The surface covered by the binder was built mostly from helices, with hydrophobic side chains lying among charged ones and a glycine-rich loop alongside. It belonged to a DUF5655 domain-containing protein from Bdellovibrionota, and the binder was a 68-residue minibinder. Every structure and binding effect described here was computed, not measured.

Target sequence: MSLKKYLAKKDSRLQVLIKEEKTSKKEIDDLFAIVHRDIKSSEEASNLNLDWQFGIAYNAALKLCVIPIRASGVRVTGGPHHYISILCLPYYLGERFEKDAIYLNRCRRVRNRVEYHSVGGVSESDVKELIEFCKELLDSVNEWIYANHTELMK

Starting binder sequence: KSLRDLTPEELAEAKEKFLEVLDYALEIFEKFEEENGGELSPDAFDSEDEKYNKYEEKLREKFGEFDF

Here is the predicted structure of the unmutated complex.
Amino acid sequence: MSLKKYLAKKDSRLQVLIKEEKTSKKEIDDLFAIVHRDIKSSEEASNLNLDWQFGIAYNAALKLCVIPIRASGVRVTGGPHHYISILCLPYYLGERFEKDAIYLNRCRRVRNRVEYHSVGGVSESDVKELIEFCKELLDSVNEWIYANHTELMK
Amino acid sequence: KSLRDLTPEELAEAKEKFLEVLDYALEIFEKFEEENGGELSPDAFDSEDEKYNKYEEKLREKFGEFDF
């Protein structure tokens, strides 16, 4: 099943918010570098508040959703691009990642809430949970790249 | 309560909500772009990652606690 067909089954408006666009090894390397940097930054605690740690870890998780999309020669061009990127995760990595996409959508909503409100921030356990998730997803995305896009490996 | 560890019932609810929120978000994006003549369209920006964040910020400023 094509990505456009997969997205159209969710909502017909989604299939026009992606386009074909070749990627480069450099672009993929840069995305992984951002992921590695942000996982490390979110782990280094002491001088950041929990909301900022959560936001940094969320950014790493989002880029991990973007990597399979870009590696496949696709770009999200408009609309709610975070949501669309997360929705694509089980399409590329497999059905077993549907629970992970649902979790990430909940993290997206929390990130939106804390960026908008100064009250009801995240807990230390929420931050630790998301950081551990990022490390797990990083391994899965690396394995997926290795299996599907050998030309993009370092 | 954990954001990640969901009971089967919680997971079913979150899955349904995932798709419902998308429908609402797409409607808002369409209206926003119509009202602004495409001025804030992601296609009008040179870099999607940075400018999407700014586009998202402007939407939140206009619509408040917008869940997208």
């Amino acid at each position: 099943m094509s990505l456009k067909k997969y997205l159209a089954k969710k909502d017909s408006r989604l299939q026009v918010l992606i386009k074909e666009e070749k990627t480069s090894k450099k672009e993929i390397d840069d995305l992984f570098a951002i992921v590695h940097r942000d996982i490390k930054s979110s782990e280094e605690a002491s001088n950041l508040n929990l909301d900022w740690q959560f936001g940094i870890a969320y950014n790493a998780a989002l880029k991990l959703c973007v990597i399979p999309i870009r590696a496949s020669g696709v770009r999200v061009t408009g609309g709610p691009h975070h949501y669309i990127s997360i929705l694509c995760l089980p399409y590329y990595l497999g059905e077993r990642f549907e629970k992970d996409a649902i979790y990430l959508n909940r993290c997206r909503r929390v990130r939106n809430r804390v960026e908008y409100h100064s009250v009801g921030g995240v807990s230390e356990s929420d931050v630790k949970e998301l950081i551990e998730f990022c490390k797990e997803l990083l391994d899965s995305v690396n394995e997926w790249i290795y299996a599907n896009h050998t030309e993009l490996m370092k | 309560k954990s954001l990640r560890d969901l009971t089967p019932e919680e997971l079913a609810e979150a899955k349904e909500k995932f798709l419902e929120v998308l429908d609402y978000a797409l409607e808002i994006f369409e209206k926003f772009e119509e009202e602004n003549g495409g001025e804030l369209s992601p296609d009008a920006f040179d870099s999607e990652d940075e400018k999407y964040n700014k586009y998202e910020e402007k939407l939140r400023e206009k619509f408040g606690e917008f869940d997208f």

The binder's N-terminal loop rested L3 and R4 against target Y103 and E129. Its first helix ran from target I102 past Y83 to R13 and P80, while its second helix and C-terminal tail reached target H81 and R108. This was the initial working design, and each mutant was compared with the working design of the moment.

The first mutant combined R4E, E48A and Y52H, and predicted affinity fell sharply. No reliable binding pose emerged. Binder R4 had formed a salt bridge with target E136 and lain against E129, so a glutamate there probably replaced attraction with repulsion. Binder Y52 had touched target H81, however, and its change may also have mattered; E48 had no lasting partner.

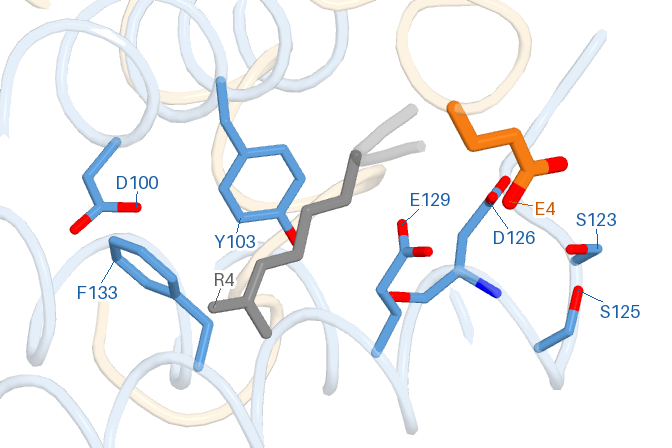
R4E near target Y103, E129 and F133, with the mutant laid onto the earlier pose, the old side chain gray, the new one orange and target residues blue. Only one of the repeated predictions is pictured each time, with dashes for its possible hydrogen bonds; the text follows the consensus of the predictions, so the two can differ.

A mutant carrying L19V, L22F and E65K ranked far lower, again without a dependable pose. Binder L19 had leaned on target K10, L22 on target L14 and Y83, and E65 had hydrogen-bonded to target H117. Shortening one side chain, enlarging another and reversing a charge could each have done harm.

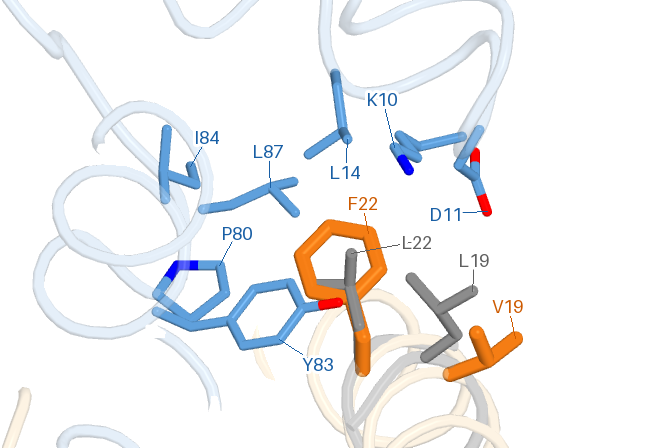
L22F and L19V near target K10, L14 and Y83.

With V21I, L26K and R60L, the modelled interaction became much weaker, and the binder could not be placed with confidence. Binder L26 had nestled among target D11, R13, L14 and P80, where lysine would bring a positive charge close to an arginine. Binder R60 had hydrogen-bonded to target N112, which a leucine side chain cannot do, while V21 had only grazed target R108.

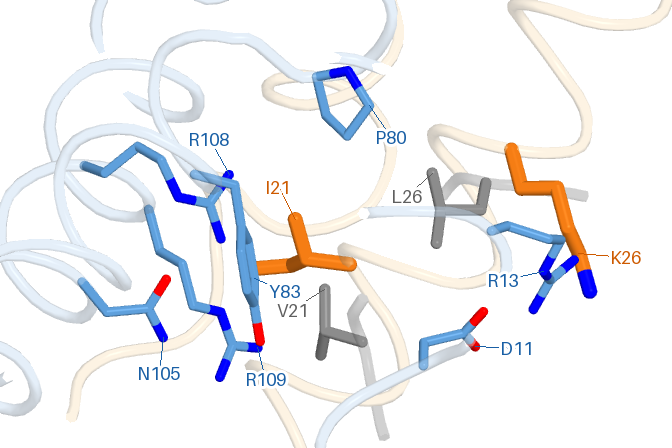
L26K and V21I near target R13, P80 and R108, with the mutant laid onto the earlier pose.

The combination L26R, F29E and K58A was expected to hurt badly. Its pose was likewise uncertain. Binder position 26 again carried a positive charge, and position 29 lost the ring that had covered target G79 and P80. Since binder K58 had no regular contact, the other edits were the likelier causes.

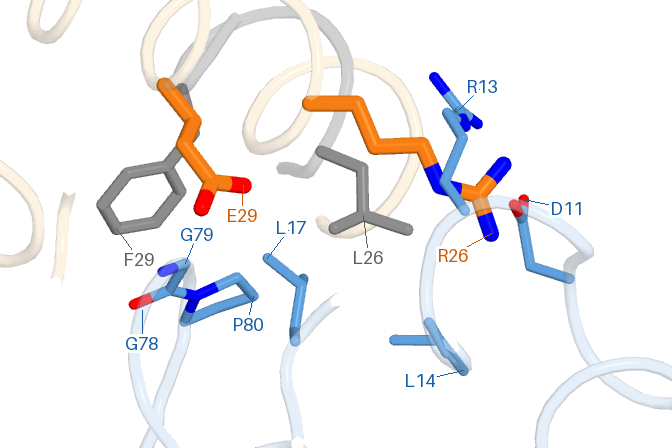
L26R and F29E near target R13, G79 and P80, with the mutant laid onto the earlier pose.

Predicted affinity dropped steeply with E30D and Y52F. Both edits were conservative, removing a methylene from a residue that brushed target R13 and a hydroxyl from one that lay on target H81. Yet no trustworthy pose remained, and those modest contacts did not explain why.

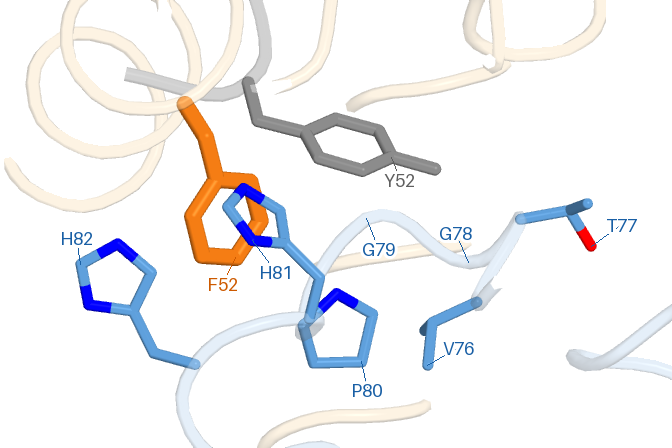
Y52F near target T77, G78, G79 and H81.

L22T, made alone, ranked higher and became the working design. The leucine had touched target L14 and Y83, whereas threonine had no lasting partner. Elsewhere on the helix, binder F18 gained contact with target I86, V21 with target D11, and F29 with target G78. The benefit may have come from these neighbors settling differently in this particular design.

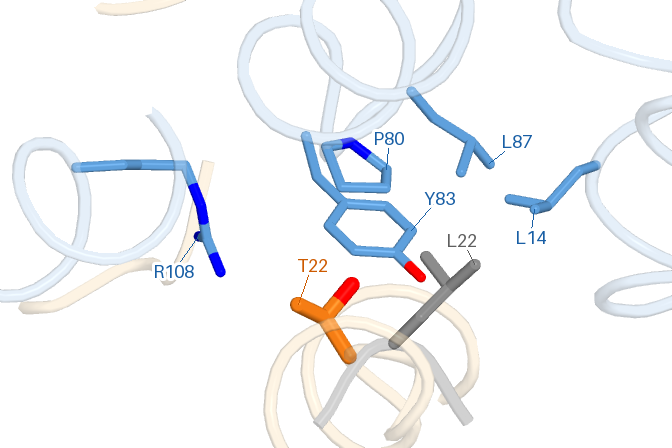
L22T near target L14, Y83 and L87.

L26A made the modelled interaction far weaker. In the working design, binder L26 lay against target R13 and P80; with alanine, no credible pose was found. This isolated edit suggested that a methyl group was too small to supply the nonpolar surface needed there.

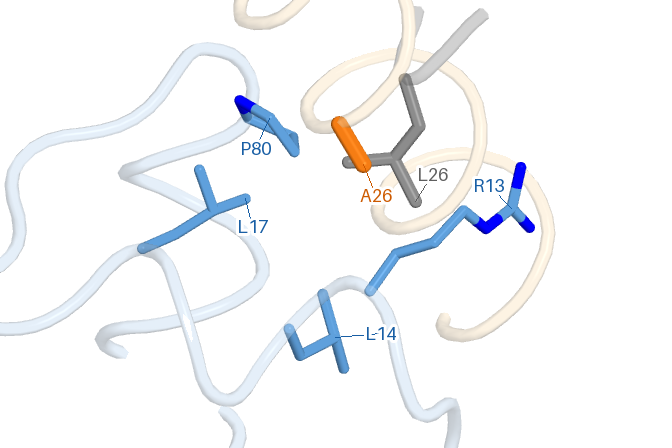
L26A near target R13, L14 and P80, with the mutant laid onto the earlier pose.

Predicted affinity fell with F68M. The binder's terminal phenylalanine had rested on target H81 and H82, forming main-chain hydrogen bonds with them and with Y83. Methionine held none of these, and the pose moved. The flat, rigid ring probably positioned the end of the chain in a way that a flexible side chain could not.

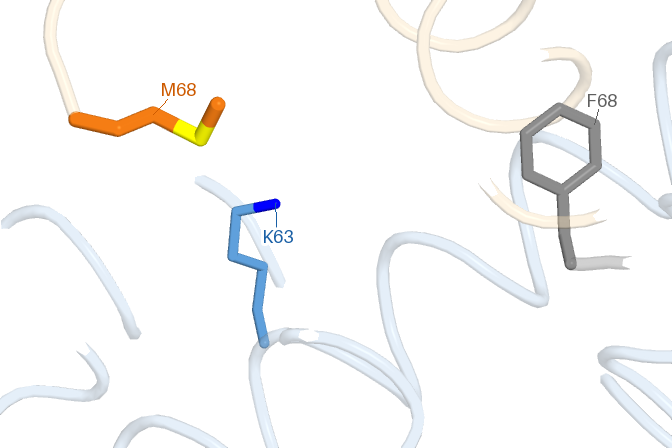
F68M near target K63, with the old binder laid onto the new pose.

Together, A25I and E30D were expected to help, and both entered the working design. Binder A25 had by then no consistent contact, but the larger isoleucine reached target P80 and Y83, a natural match for a branched hydrocarbon. Binder D30 formed a salt bridge with target R13, which E30 had merely skimmed. The pose shifted, adding a hydrogen bond from binder T22 to target Y83 and separating binder D23 from the like-charged target D11. Neither edit could be credited alone, although E30D, part of an earlier loss, was evidently tolerable in this setting.

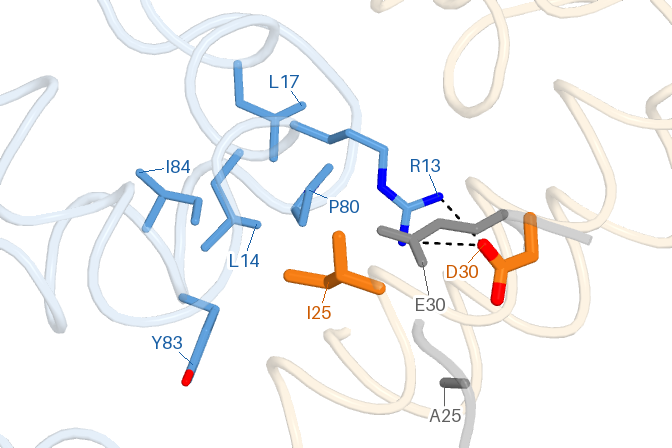
A25I and E30D near target R13, P80 and Y83, with the old binder laid onto the new pose.

The mutant with R4H and K15R ranked much lower. Binder R15 preserved the lysine's salt bridge to target E98 and its contact with I102. H4, by contrast, lost the arginine's hold on target Y103, E129, F133 and E136, and neighboring binder L3 came away from target F54, R106 and V110. Histidine, shorter and mostly uncharged, probably could not anchor the loop on this acidic patch.

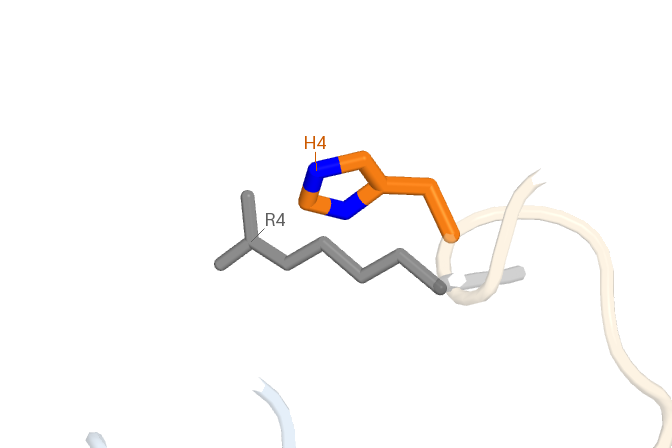
R4H, with the old binder laid onto the new pose and no target residue close enough to be drawn.

The modelled interaction weakened with D23M and K62R. Binder M23 touched target D11, R13 and L14, where the aspartate had been disengaged, and position 62 stayed free of the target. But the pose changed, and binder F18 lost its backbone hydrogen bond to target Y83 and its contact with A101. The new packing apparently did not repay the disturbance elsewhere.

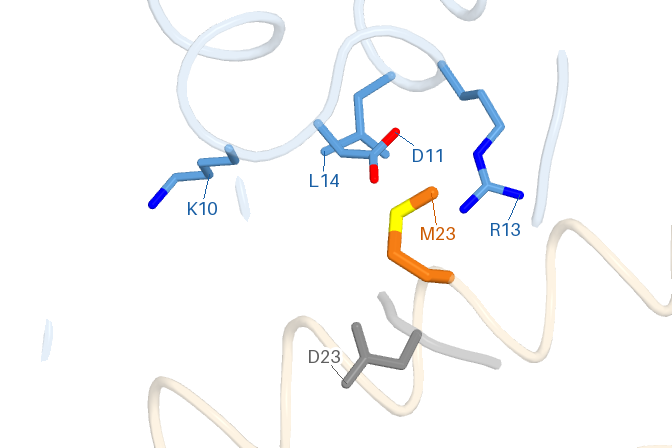
D23M near target D11, R13 and L14.

Predicted affinity rose with K1A, T22L and K51Y, and all three were carried into the working design. Restored binder L22 lay against target L14 and Y83, giving up threonine's side-chain hydrogen bond but keeping the backbone one to Y83. Binder A1 only skirted target D126, as the lysine had, and Y51 lightly touched target V16. Binder L26 gained a backbone hydrogen bond to target R13, and Y52 settled on target G78 and G79. Since leaving leucine and returning to it had both accompanied gains, the preference at position 22 may have depended on neighbors such as the new I25, or the accompanying edits may have supplied this gain.

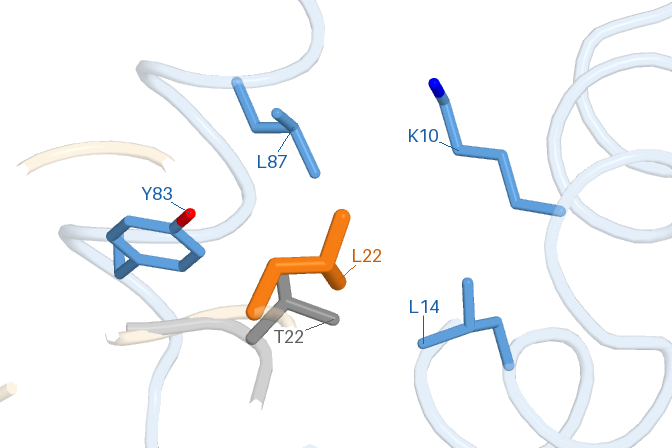
T22L near target L14, Y83 and L87.

F18Y, I25L and Y51F together were expected to hurt severely. Binder Y18 kept most of the phenylalanine's contacts and hydrogen-bonded to the backbone of target L87, but lost target I86. Binder L25 still touched target P80 and Y83, while F51 left target V16. The pose shifted, breaking the backbone hydrogen bonds from binder L22 to target Y83 and from L26 to target R13. A hydroxyl in the largely nonpolar site around position 18 may have displaced the helix, though that edit was not tested alone.

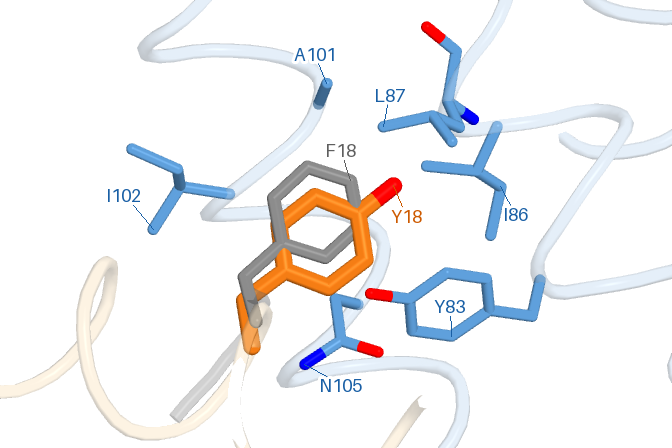
F18Y near target Y83, I86, L87 and I102.

On its own, L26Y ranked far lower. The tyrosine kept the leucine's contacts with target D11 and L14, lay against R13, and hydrogen-bonded to the backbone of target R13 and L14. However, the binder moved: its F29 left target R13 and L14, and its D23 approached the like charge of target D11. With alanine also disfavored, position 26 seemed to need an intermediate size that seated the helix without crowding it.

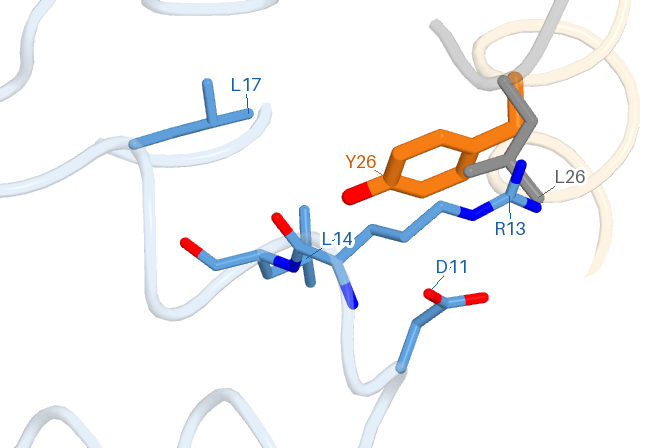
L26Y near target D11, R13 and L14, with the old binder laid onto the new pose.

Pairing Y52F with F68M lowered predicted affinity. Binder Y52 had hydrogen-bonded to target T77 and covered T77 through G79; without its hydroxyl, the ring made no lasting contact. Binder M68 only brushed target R108 and N112, losing the phenylalanine's packing on P80 and its main-chain bonds to H82 and Y83. Both ends of this edit pair had thus let go near the target's glycine-rich loop, and either could have contributed.

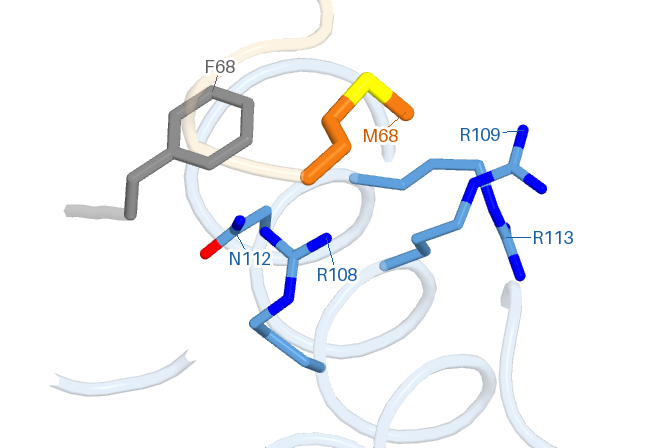
F68M near target R108, R109 and N112, with the old binder laid onto the new pose.

The modelled interaction got much weaker with A14M. The binder's alanine had sat against target R106. Methionine instead reached target L87, A101, I102 and N105, the site occupied by binder F18. In the altered pose, F18 lost target I86 and binder K15 lost target I102. The longer side chain probably competed with F18 and pulled the helix out of register.

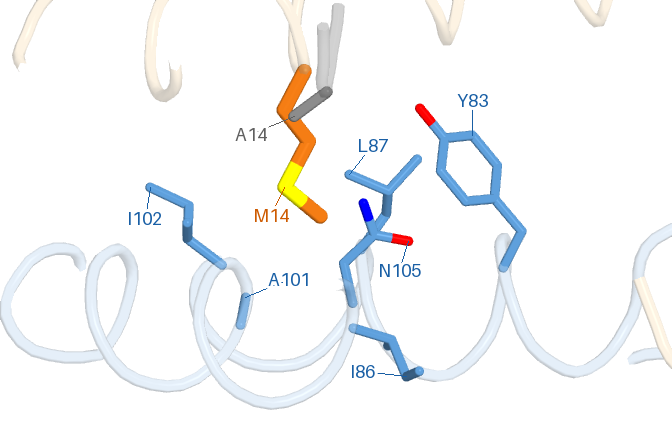
A14M near target L87, A101, I102 and N105, with the old binder laid onto the new pose.

For E33R, predicted affinity fell a long way. Binder E33 had formed a salt bridge with target R13, while the arginine found no partner. The pose shifted, and binder L26 and F29 also lost their links to target R13. Reversing the charge likely destabilized the whole cluster around that arginine.

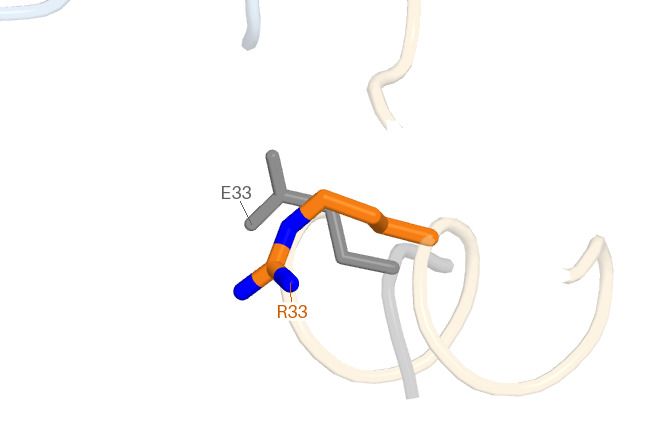
E33R, with the old binder laid onto the new pose and no target residue close enough to be drawn.

Combining L26Y, E33R and F68M was expected to hurt greatly. Binder Y26 touched only target R13, having left D11 and L14; R33 lacked the salt bridge; and M68 kept target P80 but lost the main-chain bonds to H82 and Y83. Each edit had been unfavorable alone, and there was no sign that they compensated for one another.

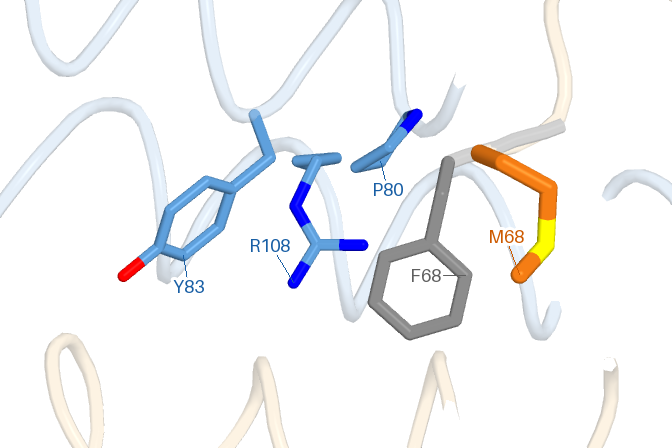
F68M near target P80, Y83 and R108.

A mutant with F29A, Y52V and D67H ranked lower. Binder F29 had spread across target R13, L14, V16 and L17, but alanine reached only R13. Binder V52 retained target G79 without the hydrogen bonds to T77. Binder H67 kept target Y116 and gained backbone hydrogen bonds to target R108 and N112, but gave up the salt bridge to R111. Lost aromatic surface and lost charge pairing were both plausible causes.

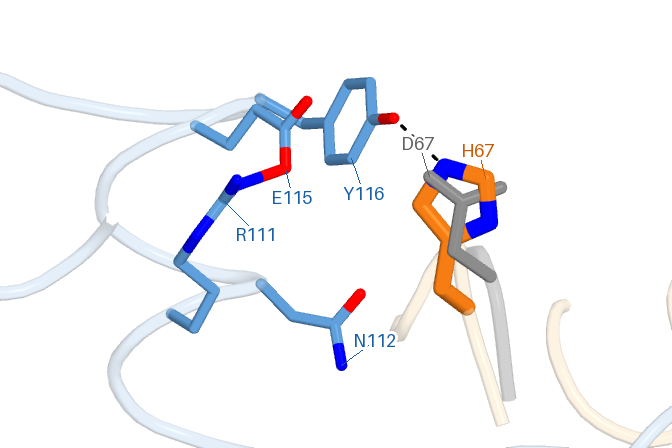
D67H near target R111, N112 and Y116.

The best design overall was therefore the one produced by K1A, T22L and K51Y. It ranked far higher than the start and had a confidently predicted interface. With position 22 back at leucine, its net edits were K1A, A25I, E30D and K51Y.

Final binder sequence: ASLRDLTPEELAEAKEKFLEVLDYILEIFDKFEEENGGELSPDAFDSEDEYYNKYEEKLREKFGEFDF

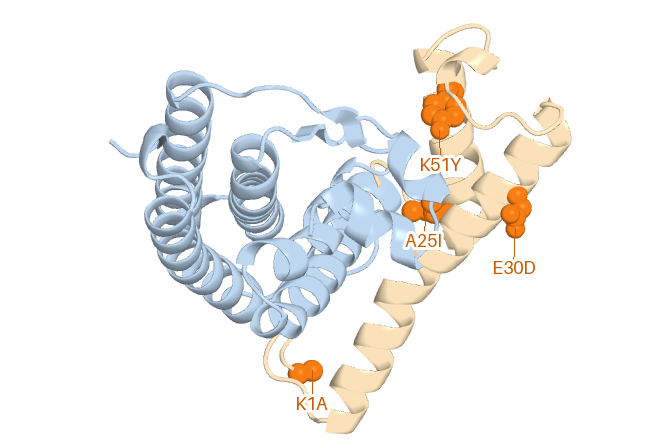
The final complex, with the target pale blue, the binder pale orange and side chains that differ from the start shown as orange spheres.

On this target, the predictions favored a binder helix with closely fitted nonpolar side chains: phenylalanine at 18 against target Y83, I86, L87 and I102, isoleucine at 25 on target P80 and Y83, leucine at 26 by target D11 and L14, and phenylalanine at 29 over target L14, V16 and L17. Binder position 14 was best left small, while 22 accepted leucine or threonine depending on context. Around this core they favored complementary charges, with binder R4 at target E129 and E136, beside a well-packed L3, and binder D30 and E33 at target R13. Binder Y52 offered a hydroxyl to target T77, and F68 held the tail by target P80 through Y83.

The clearest things to avoid, from edits made alone, were methionine at binder position 14 or 68, alanine or tyrosine at 26, and arginine at 33. Combined edits also cautioned against losing R4, adding a hydroxyl at 18, placing a positive charge at 26, or removing the ring at 29 or the hydroxyl at 52. Extra local contacts did not raise predicted affinity when they came with a displaced helix and weakened anchors.